# Reshaping a nanobody against an archaeal Hsp20 protein

The target was an Hsp20 family protein from a Candidatus Bathyarchaeota archaeon: MKEPEPLIDIFQNGDNIMVVAELKGFRKENIKARVEKRRLVLSANAHGRSYHKILSLPKAVVPESMRMAYKNGVVEIILKKAIEAKAIKELAG

The starting binder was a 124-residue nanobody: QVQLQESGGGLEQAGDSLRLSCAASGLTDSRYVMGWFRQAPGKEREFVAYIFWSVDFTYYTNSVKGRFTISRDNAKNTVYLQMNSLKPEDTAVYYCARGRARRPLERAGSYDYWGQGTQVTVSS

Co-folded model of the target and the binder:
Amino acid sequence: MKEPEPLIDIFQNGDNIMVVAELKGFRKENIKARVEKRRLVLSANAHGRSYHKILSLPKAVVPESMRMAYKNGVVEIILKKAIEAKAIKELAG
Amino acid sequence: QVQLQESGGGLEQAGDSLRLSCAASGLTDSRYVMGWFRQAPGKEREFVAYIFWSVDFTYYTNSVKGRFTISRDNAKNTVYLQMNSLKPEDTAVYYCARGRARRPLERAGSYDYWGQGTQVTVSS
Repeated sequence: MKEPEPLIDIFQNGDNIMVVAELKGFRKENIKARVEKRRLVLSANAHGRSYHKILSLPKAVVPESMRMAYKNGVVEIILKKAIEAKAIKELAG
Repeated sequence: QVQLQESGGGLEQAGDSLRLSCAASGLTDSRYVMGWFRQAPGKEREFVAYIFWSVDFTYYTNSVKGRFTISRDNAKNTVYLQMNSLKPEDTAVYYCARGRARRPLERAGSYDYWGQGTQVTVSS
């Protein structure tokens, strides 16, 4: 039987992407997030339960900018948008 | 029981600035979003801006982007709306609201606590 998908919302503004996921039933140390360019890998494991989700982000992000908070079963991940090198060269002129 | 109280409304001229405050009491440890909405006479309440309480993530309706800034002071349990370059079409009652961090946050129905409102009037 498949694990139900976590409820996930993705928000963005000019500079940032915010990912909000309802991941009830885990502790903070059980939740891991990794990001590469436009992918966020969100995983959680506890007591025979596991979630694993790969999210396509609307823009490339700076991985080292990632900040994560977890409280009351909700994970909040904020990431700064990256500007692709090609676009930067064109804008900087 | 969450209570929200707006203040700082008044009469301004076009081009002027005004800062609204929303003092919150009875807050829980739940993660939440604070928003500003406004309602002109005879119109539906419309979204202005929101901010996440736990992180400094903000979002604005297009008509106020670049002119309004939403901010928060967590120590004072207060949300602000700095309104610059005011226009007559900004005239409305402004409401502070609290909701859970779930989409859609641009709709009033997503917010479960509301203030009484503060009137902002902008003359040409």

Residues are numbered sequentially along each chain, not by an antibody scheme. Nothing was tested in a lab: every structure and effect on binding is a model's prediction.

The site lay mostly on the target's β-strands, where hydrophobic F11, M18, V20 and I78 were bordered by polar N13 and acidic D9 and E76. The nanobody met it mainly through its CDR2 and CDR3 loops. Each candidate was made from the best design so far, called the parent.

## F52->M and A101->P

In CDR2, F52 rested against the target's F11, M18 and V20, and A101 in CDR3 also touched V20. Versus the parent, the variant with methionine and proline here was predicted to bind far more weakly. It could not be placed reliably on the target, and neither swap could be singled out.

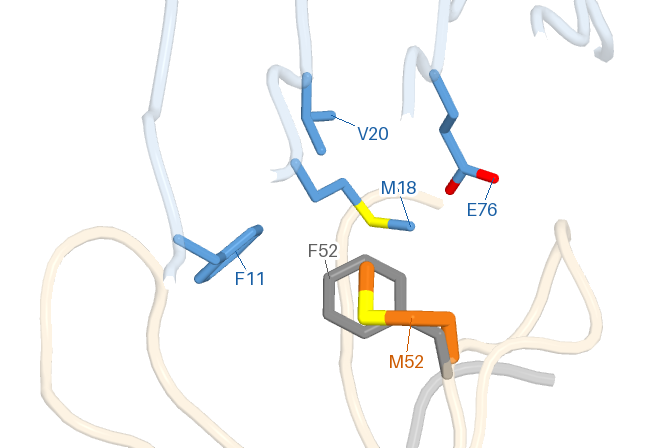
F52->M, with the old side chain in gray, the new one in orange, and target residues F11, M18, V20 and E76 in blue. Here and below, any dashes link polar atoms that lie close in one sampled model; a bond that most other predictions lack is treated as absent in the text.

## S54->P

Proline replaced CDR2's S54, which hydrogen-bonded to the target's E76. Toward the target, this candidate was modelled as much weaker than the parent. No dependable binding geometry emerged. Proline lacks a hydroxyl and restricts the backbone, and either could have mattered.

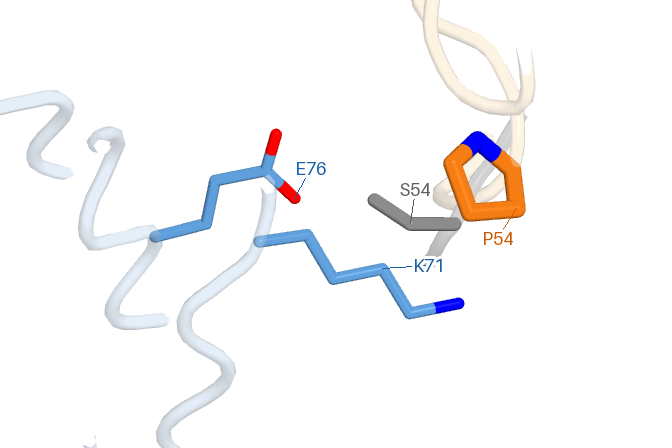
S54->P beside target residues K71 and E76.

## V55->Y and F57->W

In CDR2, V55 touched only the target's M18, while F57 nestled among its F11, Q12, N13, N16, I17, M18 and I78. Carrying both larger side chains, the nanobody was expected to bind far less well than the parent. Its position on the target was uncertain, perhaps because the added bulk did not fit.

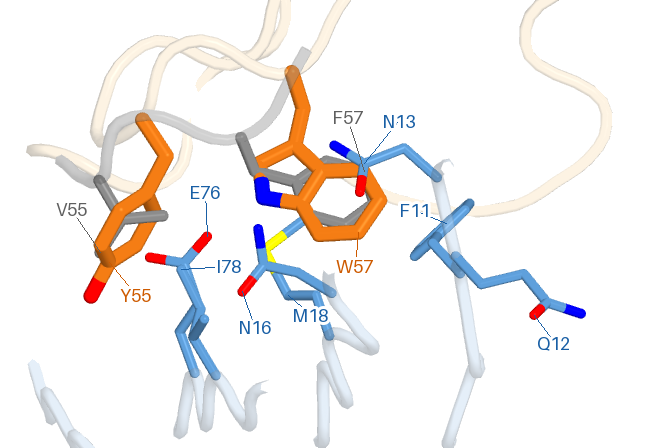
V55->Y and F57->W, with target residues including F11, N13, M18 and I78.

## V55->Y and F57->Y

The same two binder residues, both in contact with the target's M18, next became tyrosines. Versus the parent, this was predicted to be about as good a binder, and it was not kept.

Y55 reached the target's M18, R67, A69 and I78 and hydrogen-bonded to the A69 backbone. Y57 kept most of the old contacts and bonded to the backbone of target Q12 and N13, while binder R103 lost its backbone bond to target D9. The previous candidate differed only at position 57, which pointed to tryptophan as its problem.

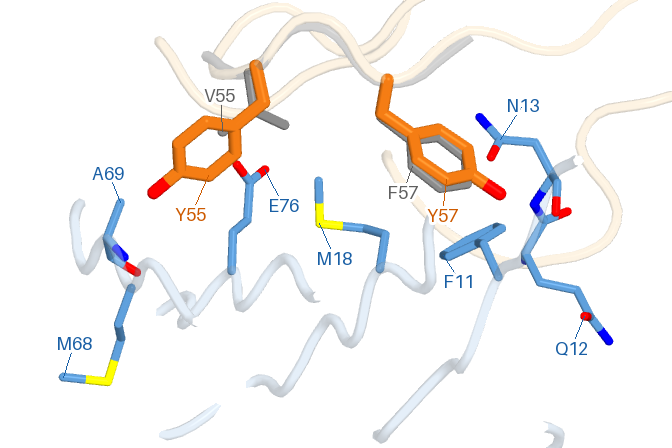
V55->Y and F57->Y, with target residues including Q12, N13, M18 and A69.

## R31->G

R31 in CDR1 only grazed the target's K71, N72, V74 and E76. The glycine variant was built from the parent, and it was computed to be the stronger binder. The backbone of G31 hydrogen-bonded to target E76, so shedding a long, loosely engaged side chain may have let the loop settle closer. This candidate became the parent.

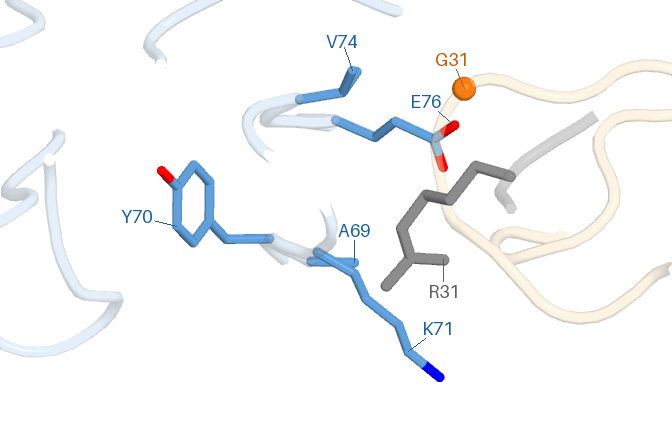
R31->G near target residues A69, Y70, K71, V74 and E76.

## G31->R and R102->G

G31 held that new bond to target E76, while R102 in CDR3 lay against the target's L7 and formed a salt bridge with its D9. With arginine back at 31 and glycine at 102, predicted binding fell far below the parent's. The model found no convincing placement. Since the starting design had been placed with R31 present, the reversal alone seemed unlikely to explain this.

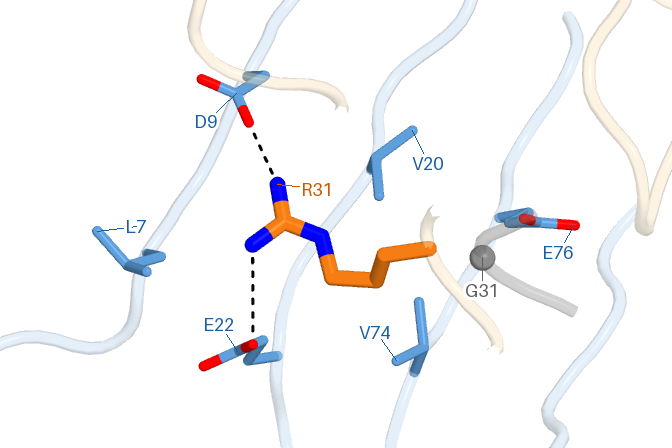
G31->R, with target residues including V20, E22, V74 and E76.

## D29->W

CDR1's D29 touched the target's K71 and N72, forming a salt bridge with the lysine. Versus the parent, the tryptophan variant was modelled as roughly equal, and the parent stayed. W29 touched only target N72, and binder R103 lost its backbone bond to target D9. Either those polar contacts counted for little or the large ring made up for them.

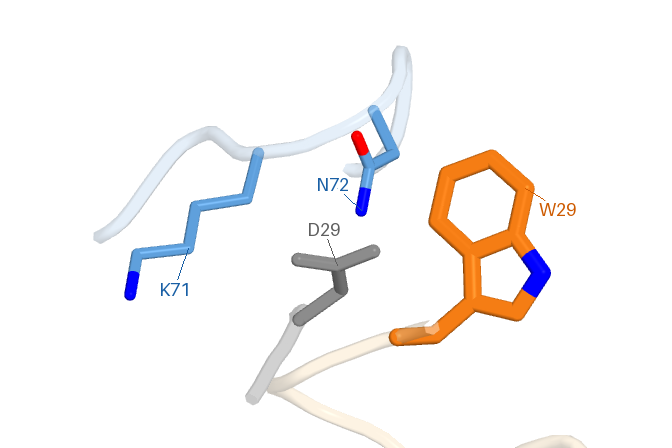
D29->W beside target residues K71 and N72.

## F52->Y and R103->L

F52 covered the target's F11, M18 and V20. R103 in CDR3 leaned on target D9 and F11 and bonded to D9 through its backbone. Built from the parent with tyrosine and leucine at these positions, the candidate was predicted to be much weaker. It had no trustworthy bound structure. A hydroxyl may be unwelcome on that greasy patch, but the two swaps were not separated.

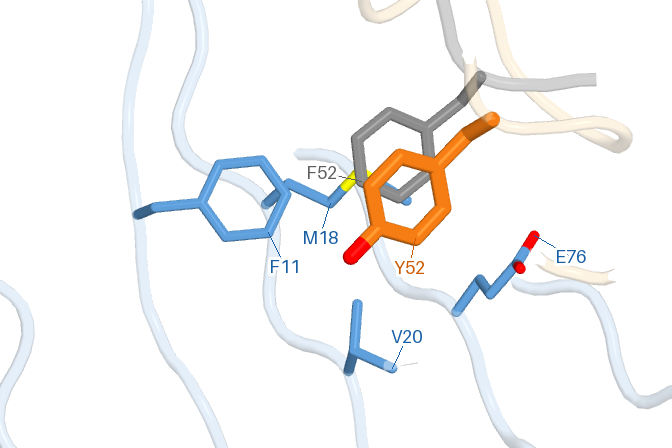
F52->Y among target residues F11, M18, V20 and E76.

## V55->I and R103->Y

V55 still touched just the target's M18, and R103 sat against its D9 and F11. Carrying isoleucine and tyrosine instead, the nanobody was expected to bind more strongly than the parent.

Though only one carbon larger, I55 reached the target's M18, R67, M68, A69, E76 and I78, plausibly filling space that valine had left open. Y103 reproduced the arginine's contacts. Both swaps joined G31 in the new parent.

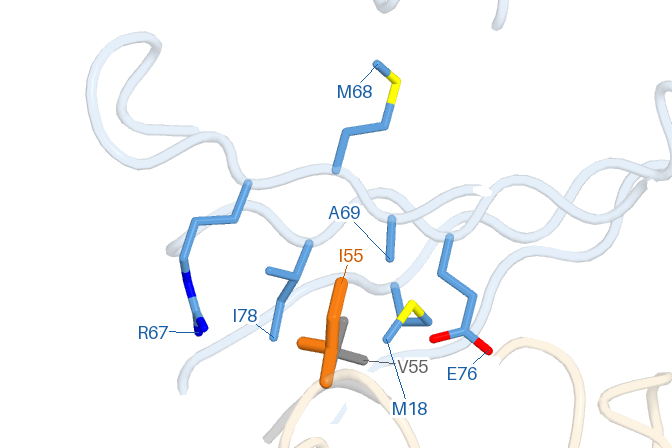
V55->I with target residues M18, R67, M68, A69, E76 and I78.

## F57->I

The ring of F57 lay between the target's F11, M18 and I78 and the turn around its N13. Versus the parent, the isoleucine variant was computed to be a far weaker binder. No reliable complex emerged. Hydrophobicity alone was apparently not enough, perhaps because a branched side chain cannot mimic a flat ring.

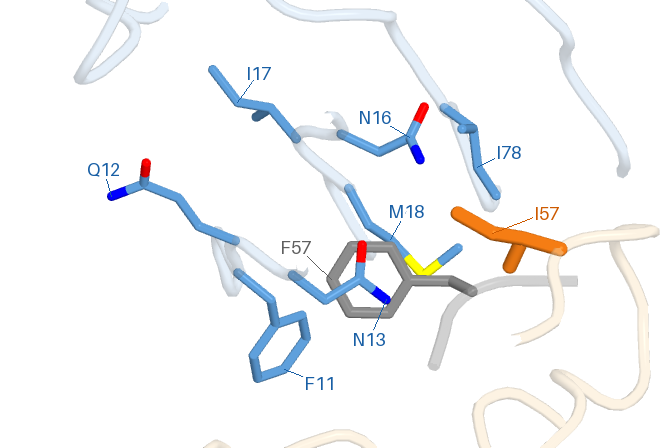
F57->I, with target residues including F11, N13, M18 and I78.

## R102->G

This time R102, which touched target L7 and paired with target D9, became glycine with no other swap. Toward the target, the variant was predicted to be much weaker than the parent. G102 only brushed the target's D9 and F11, and neighboring binder residue Y103 lost its contact with F11. The arginine probably supplied a matching charge and helped hold CDR3 in place.

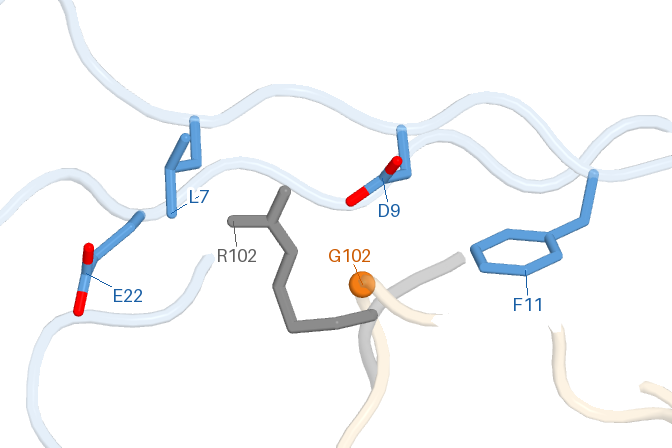
R102->G near target residues L7, D9, F11 and E22.

## R102->Y

The same arginine, partner of the target's L7 and D9, was then exchanged for tyrosine. Carrying this swap, the nanobody was modelled as weaker than the parent, though the drop was smaller than with glycine. Y102 still touched target L7 and hydrogen-bonded to target E22. Bulk and a neutral hydrogen bond seemed to replace only part of what arginine offered.

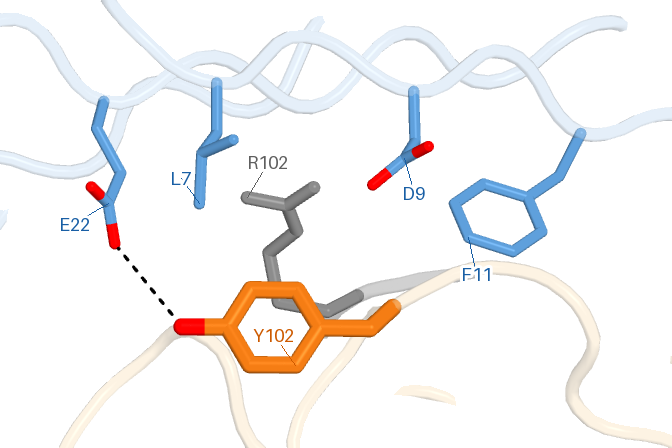
R102->Y near target residues L7, D9, F11 and E22.

## Y103->R

Y103, which lay against the target's D9 and F11, was returned to arginine. Versus the parent, predicted binding was about the same, and Y103 stayed. R103 made the same contacts, including the backbone bond to target D9, which needs no particular side chain. This suggested that V55->I had supplied most of the earlier paired gain.

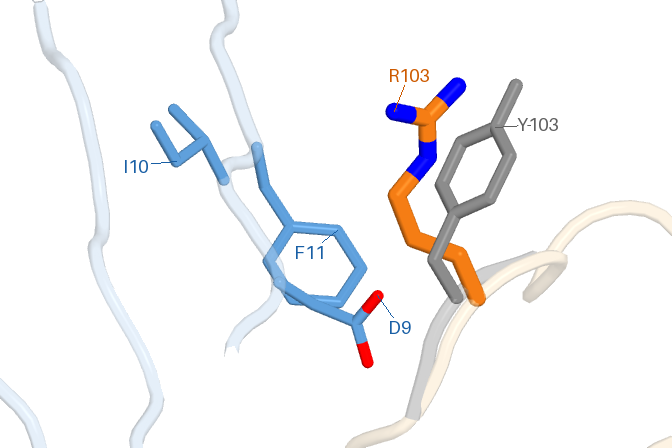
Y103->R beside target residues D9, I10 and F11.

## F57->M

F57 spanned the target's surface from F11 across to M18 and I78. A methionine variant was built from the parent, and its computed binding was far weaker.

M57 retained only target F11, Q12 and N13. Elsewhere, binder F52 left target V20, binder I55 left target E76, and binder T58 lost its backbone bond to target N13, although binder S54 gained a hydrogen bond to E76. The ring may therefore have helped seat the whole of CDR2.

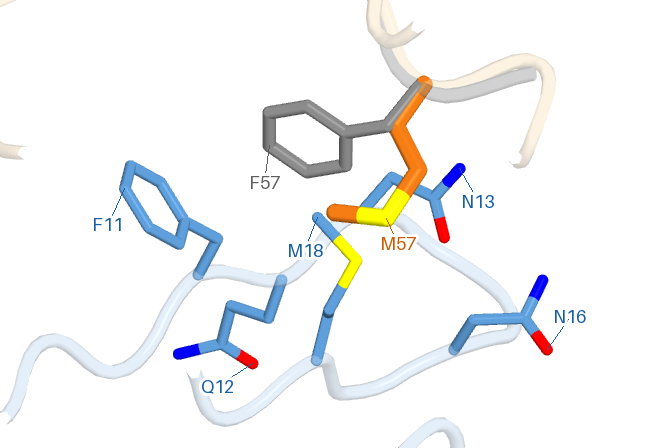
F57->M, with the old binder laid onto the new pose, near target residues F11, Q12, N13, N16 and M18.

## F57->W

Tryptophan was now tried alone at F57, in the niche lined by the target's F11, N13, M18 and I78. Carrying it, the nanobody was expected to bind far more weakly than the parent. The model could not settle on a placement, consistent with a niche too tight for a double ring.

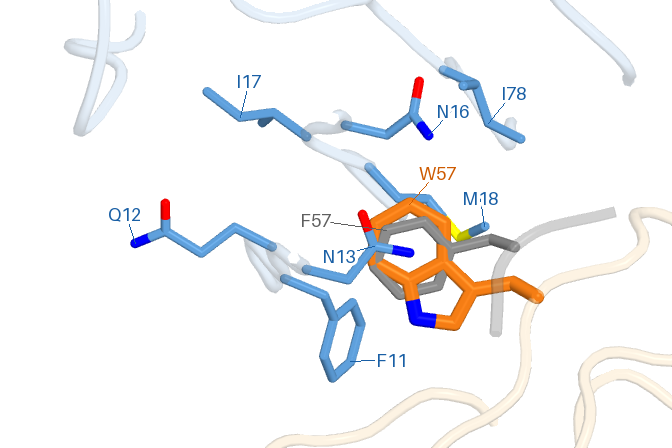
F57->W, with target residues including F11, N13, M18 and I78.

## F57->S

Small, polar serine took the place of F57, whose ring covered the target's F11, M18 and their neighbors. Versus the parent, this variant was predicted to be much weaker. Its binding geometry was unresolved, but serine presumably left most of that surface uncovered.

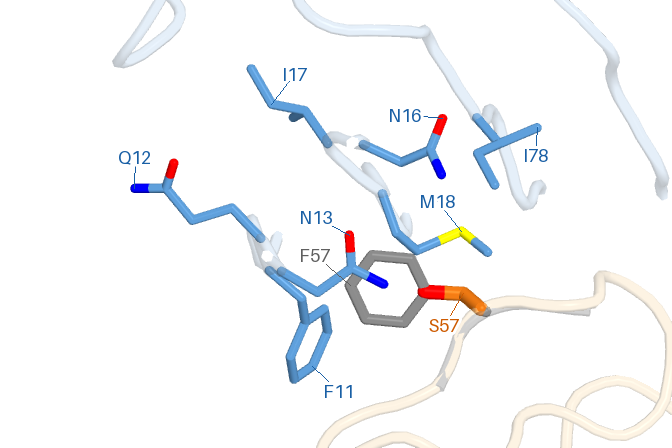
F57->S, with the variant laid onto the earlier design's pose, near target residues including F11, N13, M18 and I78.

## F57->W and Y59->M

This candidate paired tryptophan at the broadly engaged F57 with methionine at CDR2's Y59, which touched the target's N13. Toward the target, it was modelled as far weaker than the parent. No credible bound arrangement appeared. Y59->M did not rescue the tryptophan, and its own effect remained unknown.

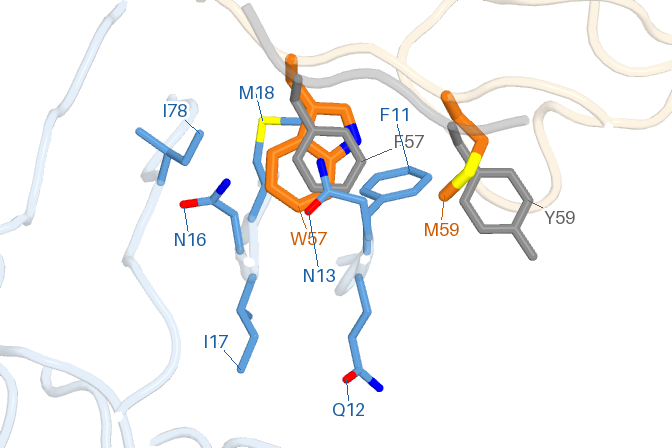
F57->W and Y59->M, with target residues including F11, Q12, N13 and M18.

## Y50->P

Y50, at the start of CDR2, made only glancing contact with the target's F11. Carrying proline there, the nanobody was computed to bind far less well than the parent.

P50 had no lasting target contact. Binder F57 lost target I17 and binder Y59 lost target N13, while binder R100 gained a salt bridge to target E22. The tyrosine's own contact hardly explained so large a drop. More likely, proline disturbed the strand supporting the loop.

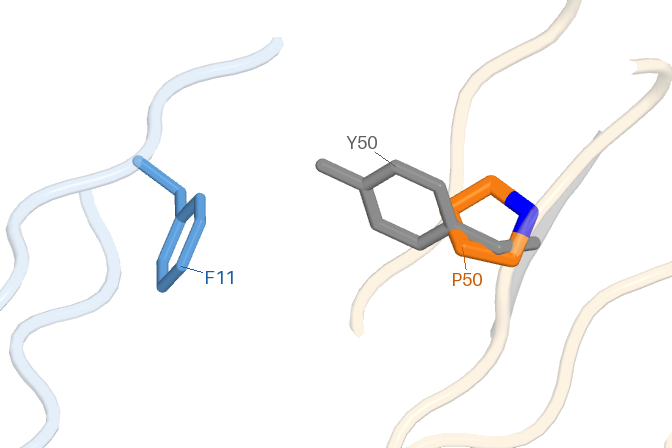
Y50->P beside target residue F11.

## T58->L and R102->S

T58 in CDR2 bonded through its backbone to target N13, and R102 engaged target L7 and D9. Versus the parent, the variant with leucine and serine was predicted to be far weaker.

L58 kept the backbone bond, but S102 only skimmed the target's D9 and F11, and binder D29 lost its salt bridge to target K71. The single swaps at 102 made the missing arginine a plausible cause, though a cost from L58 could not be excluded.

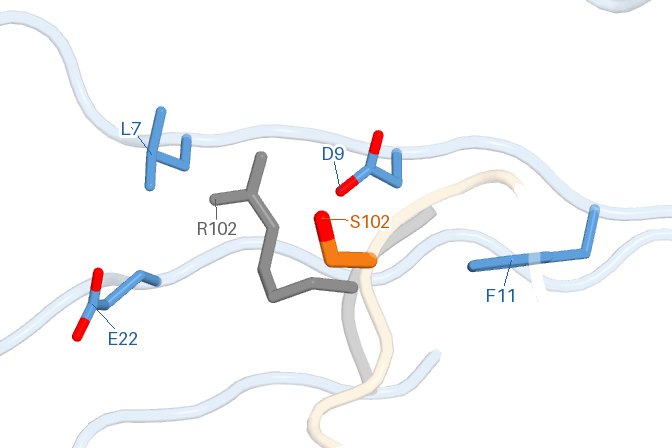
R102->S near target residues L7, D9, F11 and E22.

## The final design: R31->G, V55->I and R103->Y

The best design overall carried these three swaps: QVQLQESGGGLEQAGDSLRLSCAASGLTDSGYVMGWFRQAPGKEREFVAYIFWSIDFTYYTNSVKGRFTISRDNAKNTVYLQMNSLKPEDTAVYYCARGRARYPLERAGSYDYWGQGTQVTVSS

It was predicted to bind far better than the starting nanobody, with moderate confidence in the modelled interface.

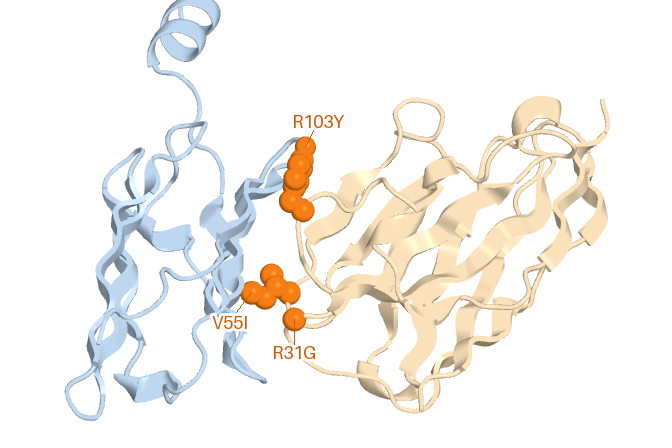
The whole final complex, with the target in pale blue, the binder in pale orange, and side chains that differ from the start as orange spheres.

## What this target wants

The predictions favored a closely fitted hydrophobic CDR2 over the target's F11, M18, V20 and I78. Binder position 57 needed a single aromatic ring: phenylalanine served, and tyrosine was tolerated alongside Y55, while tryptophan, isoleucine, methionine and serine all fared far worse. Isoleucine appeared to suit position 55 better than valine. F52 sat on the same patch and looked worth keeping, although it was only ever changed together with another residue.

At the acidic edges, the predictions favored arginine at binder position 102, facing target D9, and glycine over arginine at 31, where the backbone could reach target E76. There was more freedom at binder position 103, which took arginine or tyrosine, and at 29, which took aspartate or tryptophan.

The changes to avoid in the binder were proline at 50 or 54, loss of the arginine at 102, and anything at 57 that departed from the size and flat shape of a single ring.